Stepwise mutation of a nanobody against a DUF1330 domain-containing protein

A glutamine on a helix, with the starting nanobody's CDR3 loop gathered around it, was the landmark of the site on the target, a DUF1330 domain-containing protein from a species of Aliiglaciecola. All structures and binding effects described here were model predictions, and experiments might show something different.

Target sequence: MRKENKMTQQHPVHVLAQLRIEDKETFMEHYIKPLQRINSRHEVEVVSASFDIDVIEGDAHHNMTAILKFPSRQVFDAWYADDEYQPLIKIRKRLSDPKTASLICINPGMEVQQDAN

Starting nanobody sequence: QVQLVESGGGLVQAGDSLRVSCAGSGFTFRLFSMGWFRQAPGKEREFVASISRRGSTEYADSVRGRFTISRDNAESMMYLQMNSLKPEDTAVYYCAAGNIGPGEFPREELIAYWGQGTQVTVSS

Here is the predicted structure of the unmutated complex.
Amino acid sequence: MRKENKMTQQHPVHVLAQLRIEDKETFMEHYIKPLQRINSRHEVEVVSASFDIDVIEGDAHHNMTAILKFPSRQVFDAWYADDEYQPLIKIRKRLSDPKTASLICINPGMEVQQDAN
Amino acid sequence: QVQLVESGGGLVQAGDSLRVSCAGSGFTFRLFSMGWFRQAPGKEREFVASISRRGSTEYADSVRGRFTISRDNAESMMYLQMNSLKPEDTAVYYCAAGNIGPGEFPREELIAYWGQGTQVTVSS
Repeated sequence: MRKENKMTQQHPVHVLAQLRIEDKETFMEHYIKPLQRINSRHEVEVVSASFDIDVIEGDAHHNMTAILKFPSRQVFDAWYADDEYQPLIKIRKRLSDPKTASLICINPGMEVQQDAN
Repeated sequence: QVQLVESGGGLVQAGDSLRVSCAGSGFTFRLFSMGWFRQAPGKEREFVASISRRGSTEYADSVRGRFTISRDNAESMMYLQMNSLKPEDTAVYYCAAGNIGPGEFPREELIAYWGQGTQVTVSS
């Protein structure tokens, strides 16, 4: 019973990356370009990615934002743990300001219809 | 392993039509923007056409109105229909693929994958 619900309840997850990148050309050449190979192995969808960010409200110190979509949390975990991605993680961290950088996984479910249990 | 394989090139007369194809394998085709470049002897490779994941197309001015790019995600194929061919269209045509965002095809230096090319020769 719960086995069927568990299997049918794999939901997409989204990942938000917010970074401050000063050396844009190095980031594109040494991180973004090779990342495409990692993404191709894991069904990663680049939903949006931009260095052109307008702050509508509040203060933001990042200048690069990307939104990625993964078919499930398990696929995100596999992508993040990919052996060929590990050197790219080091490059991303070296090129970004660690005090403002974030990578967050947005799990499903703010507006889930509640059962009357 | 990602592969892009072009086919359909050949020798034609000015004014003829020709369709070239690109078969993609080793990646989820529908998640990539696809494009065609060409390189004539002694010239730099130049952009010809692109098609986004959602089907939006762009064309170089030199081919607009004569060439049509299309894709078939179910068969993992991209096509370039070339009508009203001219001798200046003579080149090796390359398939290209990238995945850096939903609305744009990558600049040439950011393209992740290239095919081997197919020769198109248009005699006068």

Residues were numbered sequentially along each chain, without an antibody scheme. The glutamine, target Gln36, lay in a helical stretch from Met28 to Ser40, followed by a loop carrying Glu43, a strand from Glu45 to Ser50, and then Phe51. Binder CDR1 met target Ser40, Glu43 and Glu45, while CDR2 met Glu45 and Val46. Each candidate was made from, and compared with, the best design so far, called the reference.

The first candidate changed binder proline 102 to leucine, in CDR3, where the proline had rested on target Val47 and Ser48. The mutation was computed to be roughly neutral and was not kept. The leucine found no steady partner, but binder Phe27 reached target Ser40 and binder Asn99 hydrogen-bonded to target Asn39, so gains may have offset losses.

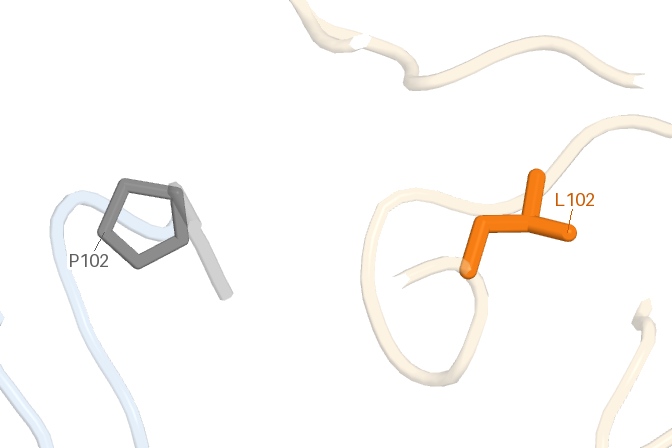
Proline 102 to leucine, with the old side chain gray and the new one orange; target residues, blue in other close-ups, were too distant to be drawn. Here and below, any dashes link polar atoms that lie close in one sampled model; the text goes by what most predictions agree on, which may be fewer bonds.

The second candidate combined arginine 53 to asparagine, in CDR2, with glutamate 104 to tryptophan, in CDR3. The arginine had formed a salt bridge with target Glu45 and a hydrogen bond to the Val46 backbone, while the glutamate had no steady contact. The pair was computed to be favorable and became the reference. Asn53 only grazed the strand, but Trp104 settled against target Met28, Ala49 and Phe51, and binder Asn99 gained a hydrogen bond to target Asn39. Covering that nonpolar patch with a large ring plausibly outweighed the lost salt bridge, although this candidate did not separate the two mutations.

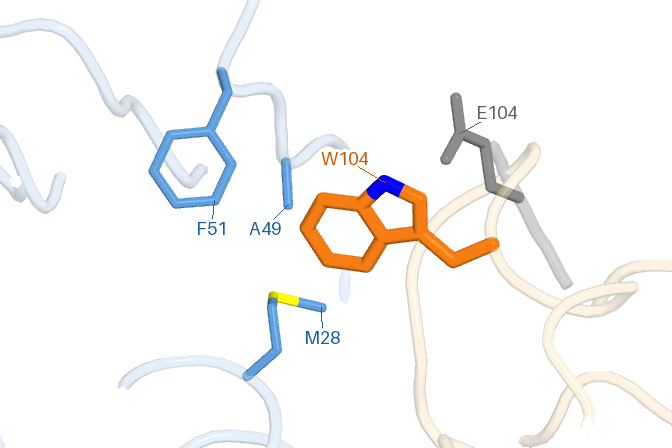
Glutamate 104 to tryptophan, with target Met28, Ala49 and Phe51.

Next came phenylalanine 32 to methionine, in CDR1, with glutamate 109 to leucine, in CDR3. The phenylalanine had lain against target Ser40, and the glutamate's backbone had hydrogen-bonded to target Lys33. This candidate was computed to be unfavorable. Met32 hardly reached Ser40, while Leu109 kept the backbone bond. Looser packing or a nonpolar side chain left without a partner could have been responsible.

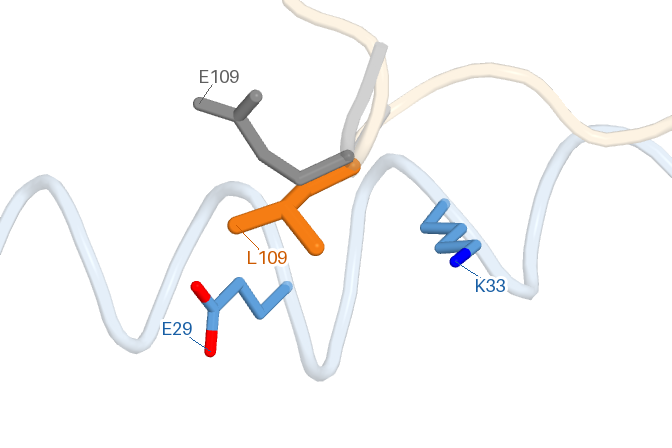
Glutamate 109 to leucine, with target Glu29 and Lys33.

Arginine 54 to asparagine, in CDR2, was paired with glutamate 109 to tyrosine. In the reference, Arg54 formed a salt bridge with target Glu45, and Glu109 held its backbone bond to target Lys33. The result was computed to be strongly unfavorable. Asn54 lost contact, Tyr109 lay against target Met28, Glu29 and Lys33, and the nanobody shifted, bringing its Phe105 onto the nonpolar patch and breaking hydrogen bonds to target Glu43 and Gln36. The new packing apparently could not replace these polar anchors.

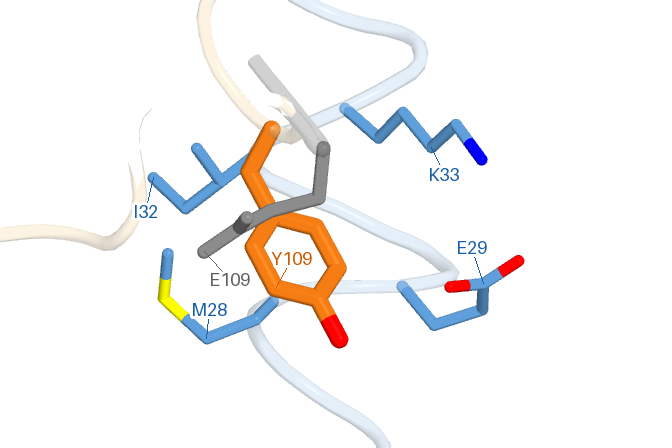
Glutamate 109 to tyrosine, with target Met28, Glu29, Ile32 and Lys33.

The fifth candidate carried leucine 31 to serine, in CDR1, and tyrosine 113 to glycine, in CDR3. The leucine had leaned on target Glu43 and Glu45, and the tyrosine had brushed target Gln36, Arg37 and Ser40. Together the mutations were computed to be strongly unfavorable. The nanobody could not be placed reliably, so no new contacts could be read, but shrinking both side chains may have removed support in two places at once.

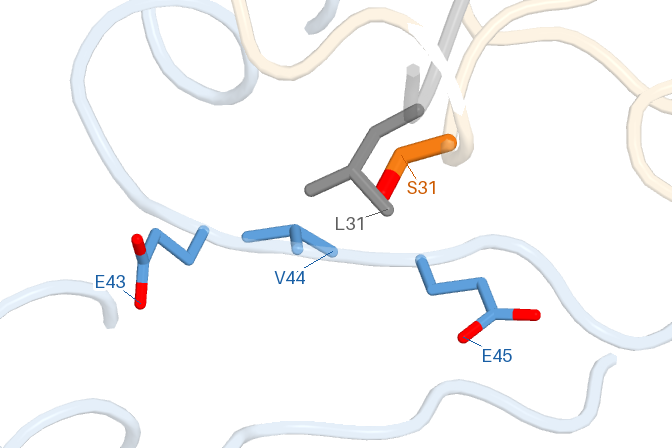
Leucine 31 to serine, with target Glu43, Val44 and Glu45.

Phenylalanine 32 to leucine was then tried with glycine 101 to arginine, in CDR3. The phenylalanine had contacted target Ser40, and the glycine had just reached target Val46. This combination was computed to be strongly unfavorable, and its binding geometry was uncertain. A long, charged side chain might have been hard to fit beside the strand, though there were no dependable contacts to confirm it.

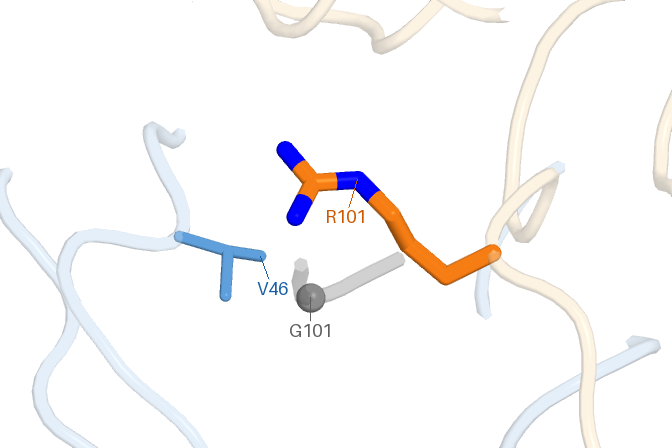
Glycine 101 to arginine, overlaid on the earlier design's pose, with target Val46.

Two neighboring CDR1 mutations followed, phenylalanine 32 to isoleucine and serine 33 to asparagine. Only the phenylalanine had steadily touched the target, at Ser40. The candidate was computed to be unfavorable. Ile32 made only glancing contact with Ser40 and Asn33 found no partner, although binder Tyr113 regained a hydrogen bond to that serine. Giving up the ring's packing with no new packing elsewhere was a possible cause.

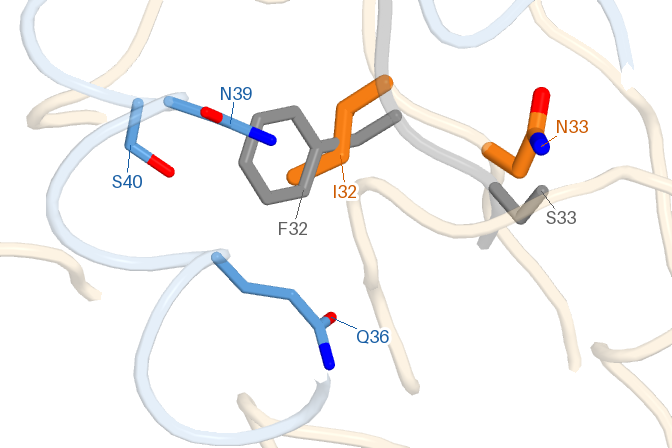
Phenylalanine 32 to isoleucine and serine 33 to asparagine, with target Gln36, Asn39 and Ser40.

The eighth candidate changed only glycine 101 to alanine, at the position that had skimmed target Val46. It was computed to be favorable and became the reference. Ala101 packed against target Ala49, and binder Tyr113 hydrogen-bonded to target Ser40. The added methyl group probably filled a small gap against the strand, and it may also have steadied the loop, since alanine allows fewer backbone conformations than glycine.

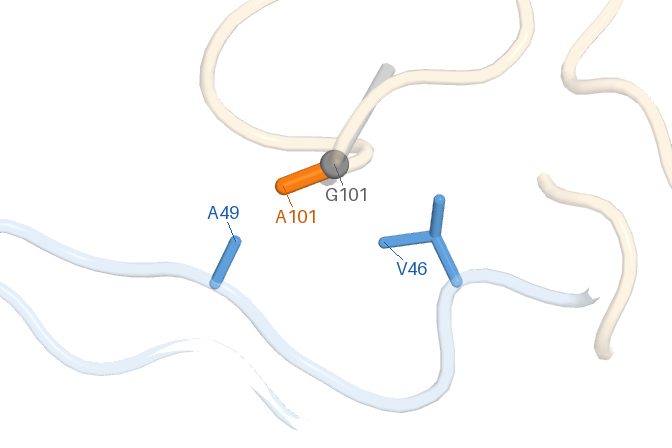
Glycine 101 to alanine, with target Val46 and Ala49.

Tryptophan 104 to aspartate replaced a ring that by then contacted target Met28, Ile32, Ala49, Phe51 and Met64. This single mutation was computed to be strongly unfavorable. Asp104 retained only a faint contact with Met28. A short, charged side chain is costly to bury and covers little nonpolar surface, which suggested that the tryptophan's packing was a major source of predicted affinity.

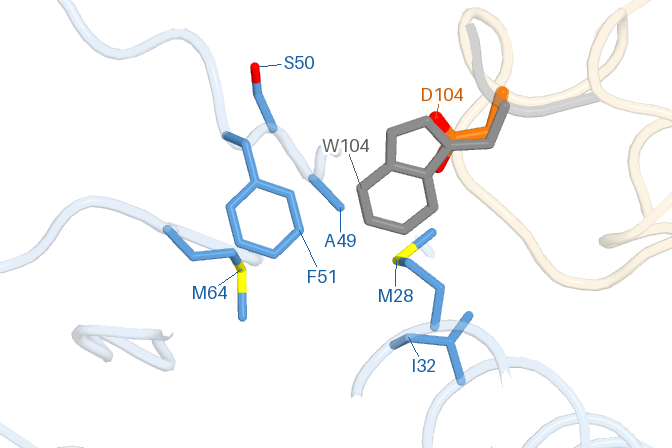
Tryptophan 104 to aspartate, with target Met28, Ile32, Ala49, Ser50, Phe51 and Met64.

Glycine 98 to leucine altered a CDR3 residue at the fringe of target Gln36. The change was computed to be unfavorable. Leu98 engaged Gln36 no more closely, and binder Trp104 lost its packing against target Ile32 and Ala49, although binder Ile100 picked up the former. The extra bulk seemed to have disturbed the loop at the tryptophan's expense.

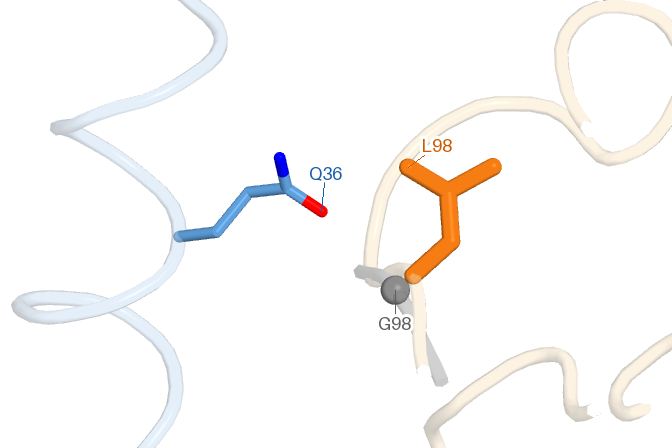
Glycine 98 to leucine, with target Gln36.

The next candidate joined arginine 54 to histidine with asparagine 99 to tyrosine. Arg54 had paired with target Glu45, while Asn99, in CDR3, had packed against target Gln36 and Asn39 and hydrogen-bonded to both and to the Val44 backbone. The outcome was computed to be strongly unfavorable. Tyr99 spread onto target Ser40, Val44 and Val46 but lost the bond to Asn39, and His54 rested on target Val47 without a salt bridge. The wider packing may have been too little to repay the lost polar interactions.

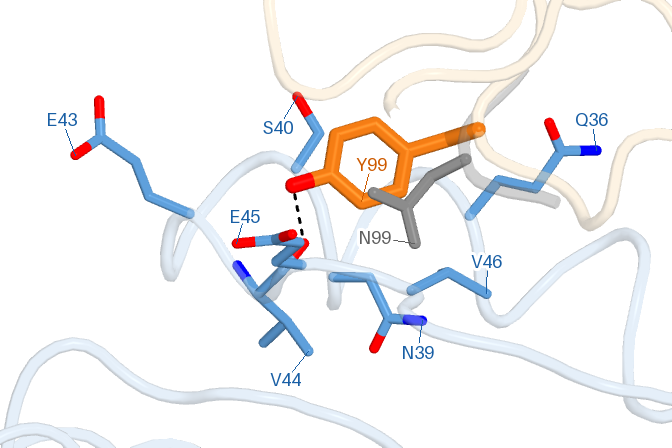
Asparagine 99 to tyrosine, with target Gln36, Asn39, Ser40 and Glu43 through Val46.

Asparagine 99 to phenylalanine was combined with glutamate 109 to lysine, altering the same asparagine and the residue whose backbone bonded to target Lys33. These mutations were computed to be strongly unfavorable. Phe99 contacted target Gln36, Asn39 and Val44 and kept its backbone bond to Gln36, but its ring could not make the asparagine's other hydrogen bonds. Lys109 also kept its backbone bond. The missing bonds, or a positive charge brought near Lys33, might have accounted for the loss.

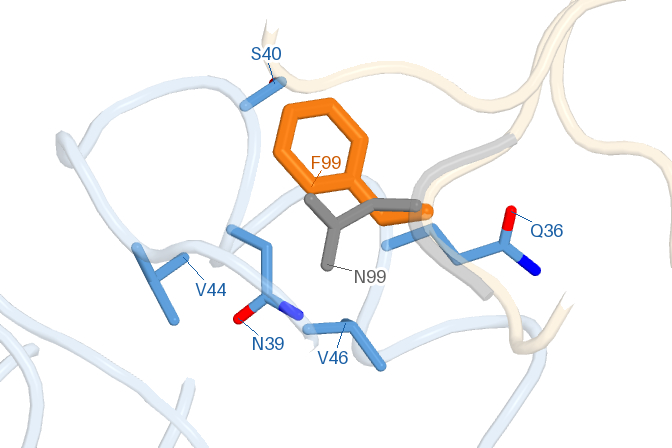
Asparagine 99 to phenylalanine, with target Gln36, Asn39, Ser40, Val44 and Val46.

Another candidate paired asparagine 99 to phenylalanine with phenylalanine 32 to threonine. The asparagine had engaged target Gln36, Asn39 and Val44, and binder Phe32 had covered target Ser40. This pairing was computed to be favorable, and both mutations were carried forward. Thr32 had no steady contact, while Phe99 packed against Gln36, Asn39 and Ser40 and made backbone hydrogen bonds to the first two. The smaller residue at 32 may have let the new ring take over Ser40, but the previous candidate had also carried Lys109, so the comparison did not isolate that effect.

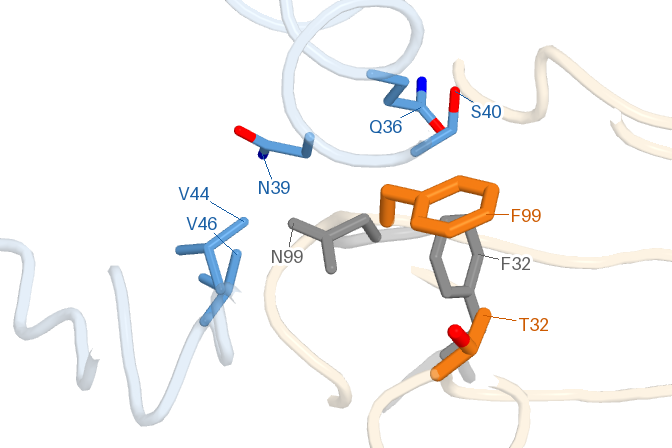
Asparagine 99 to phenylalanine and phenylalanine 32 to threonine, with target Gln36, Asn39, Ser40, Val44 and Val46.

Alanine 101 to phenylalanine was tried with glutamate 109 to lysine. The alanine had sat against target Ser48 and Ala49, and the glutamate's backbone had bonded to target Lys33. The candidate was computed to be strongly unfavorable. Phe101 reached across the nonpolar patch, including target Met28, Ile32, Phe51 and Met64, and Lys109 added a salt bridge to target Glu25, but binder Phe99 let go of target Asn39. Despite the added contacts, a second ring in the area served by Trp104 may have strained the loop.

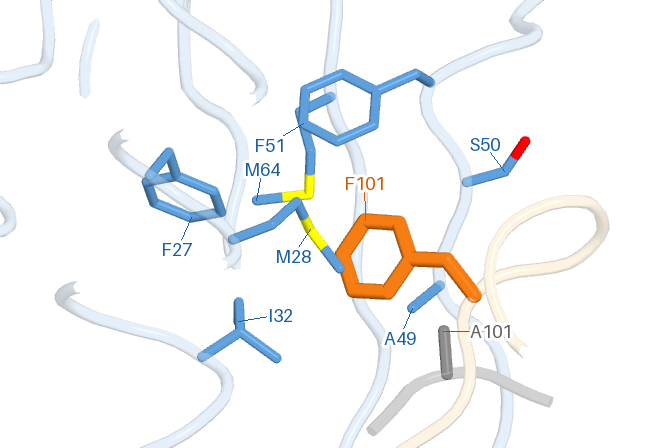
Alanine 101 to phenylalanine, with target Phe27, Met28, Ile32, Ala49, Ser50, Phe51 and Met64.

Tryptophan 104 to aspartate was next accompanied by leucine 110 to phenylalanine, also in CDR3. The tryptophan had covered the nonpolar patch, while the leucine had touched target Met28 and made a backbone hydrogen bond to target Gln36. The exchange was computed to be strongly unfavorable. Asp104 scarcely met target Ala49 and Ser50, and Phe110 packed against Met28 and Phe51 but lost the backbone bond. A ring at 110 did not appear able to stand in for the one at 104.

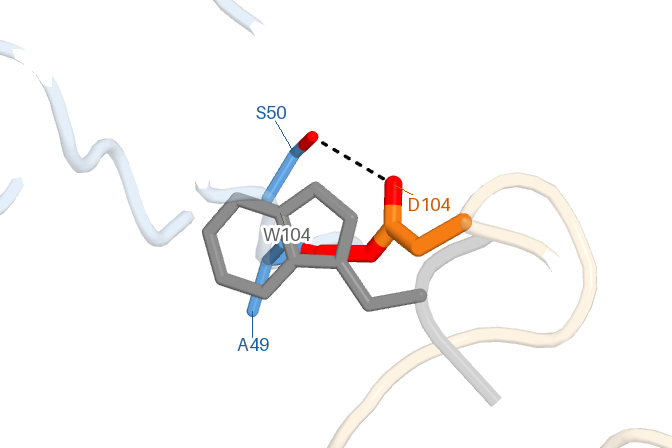
Tryptophan 104 to aspartate, with target Ala49 and Ser50.

Leucine 31 to arginine came with phenylalanine 99 to serine. The leucine had contacted target Glu43, and the phenylalanine had lain along target Gln36, Asn39 and Ser40. The pair was computed to be strongly unfavorable. Arg31 gained a salt bridge with target Glu45 and Ser99 hydrogen-bonded to Asn39, but neither Ser99 nor binder Tyr113 packed against Gln36 or Ser40. The new polar contacts probably failed to make up for the uncovered helix.

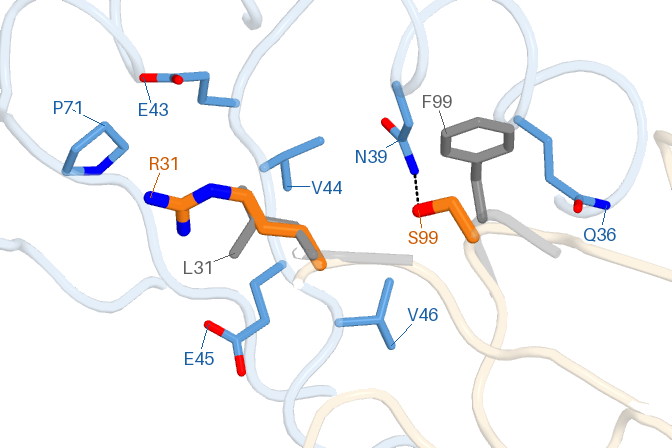
Phenylalanine 99 to serine and leucine 31 to arginine, with target Gln36, Asn39, Glu43 through Val46, and Pro71.

Alanine 97 to valine, at the base of CDR3, was combined with glutamate 109 to serine. The alanine had lightly touched target Gln36, and the glutamate had bonded to target Lys33 through its backbone. This candidate was computed to be favorable and became the reference. Both new residues kept those contacts, while binder Ala112 and Tyr113 lost packing against target Gln36 and Ser40, respectively. The contacts did not explain the improvement.

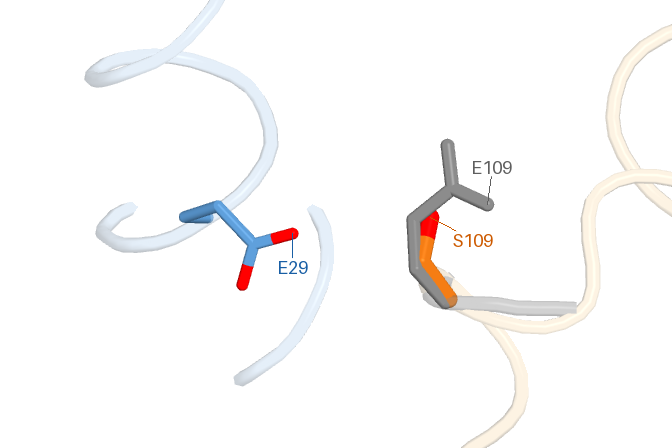
Glutamate 109 to serine, with target Glu29.

That candidate was the best design overall. It differed from the start by Thr32, Asn53, Val97, Phe99, Ala101, Trp104 and Ser109, was computed to be far more favorable, and had a confidently predicted interface.

Final nanobody sequence: QVQLVESGGGLVQAGDSLRVSCAGSGFTFRLTSMGWFRQAPGKEREFVASISNRGSTEYADSVRGRFTISRDNAESMMYLQMNSLKPEDTAVYYCAVGFIAPGWFPRESLIAYWGQGTQVTVSS

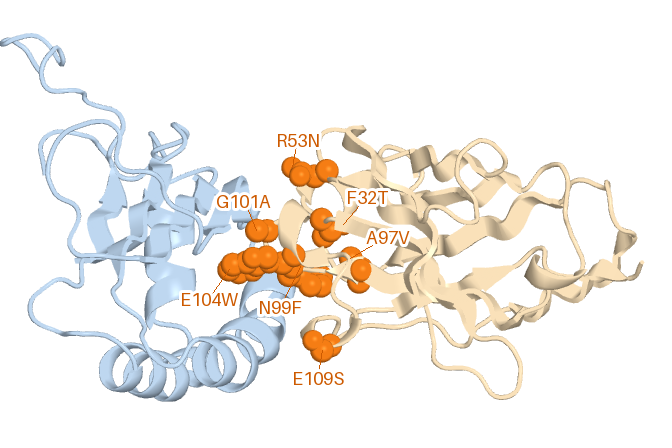
The whole final complex, with the target pale blue, the binder pale orange and the side chains that differ from the start as orange spheres.

For this target, the predictions favored a binder whose CDR3 covered both the nonpolar patch and the helix. The clearest preferences, each supported by a single mutation, were a large aromatic side chain at binder 104, against target Met28, Ile32, Ala49 and Phe51, and a small alanine at binder 101, against the strand. Phenylalanine at binder 99 suited target Gln36, Asn39 and Ser40 when accompanied by threonine at binder 32. Around this core, the favored design held target Glu43 with binder Arg30 and Leu31, and target Glu45 with binder Asn53 and Arg54, while the backbones of binder Ser109 and Leu110 bonded to target Lys33 and Gln36.

The predictions disfavored aspartate at binder 104 and the bulk of leucine at 98. With less certainty, because those mutations came in pairs, they also disfavored large side chains at binder 101, leucine, tyrosine or lysine at 109, and replacement of Arg54, Leu31, Leu110 or Tyr113. Added contacts alone were a poor guide to predicted binding, since several candidates gained packing or a salt bridge while giving up existing anchors and fared much worse.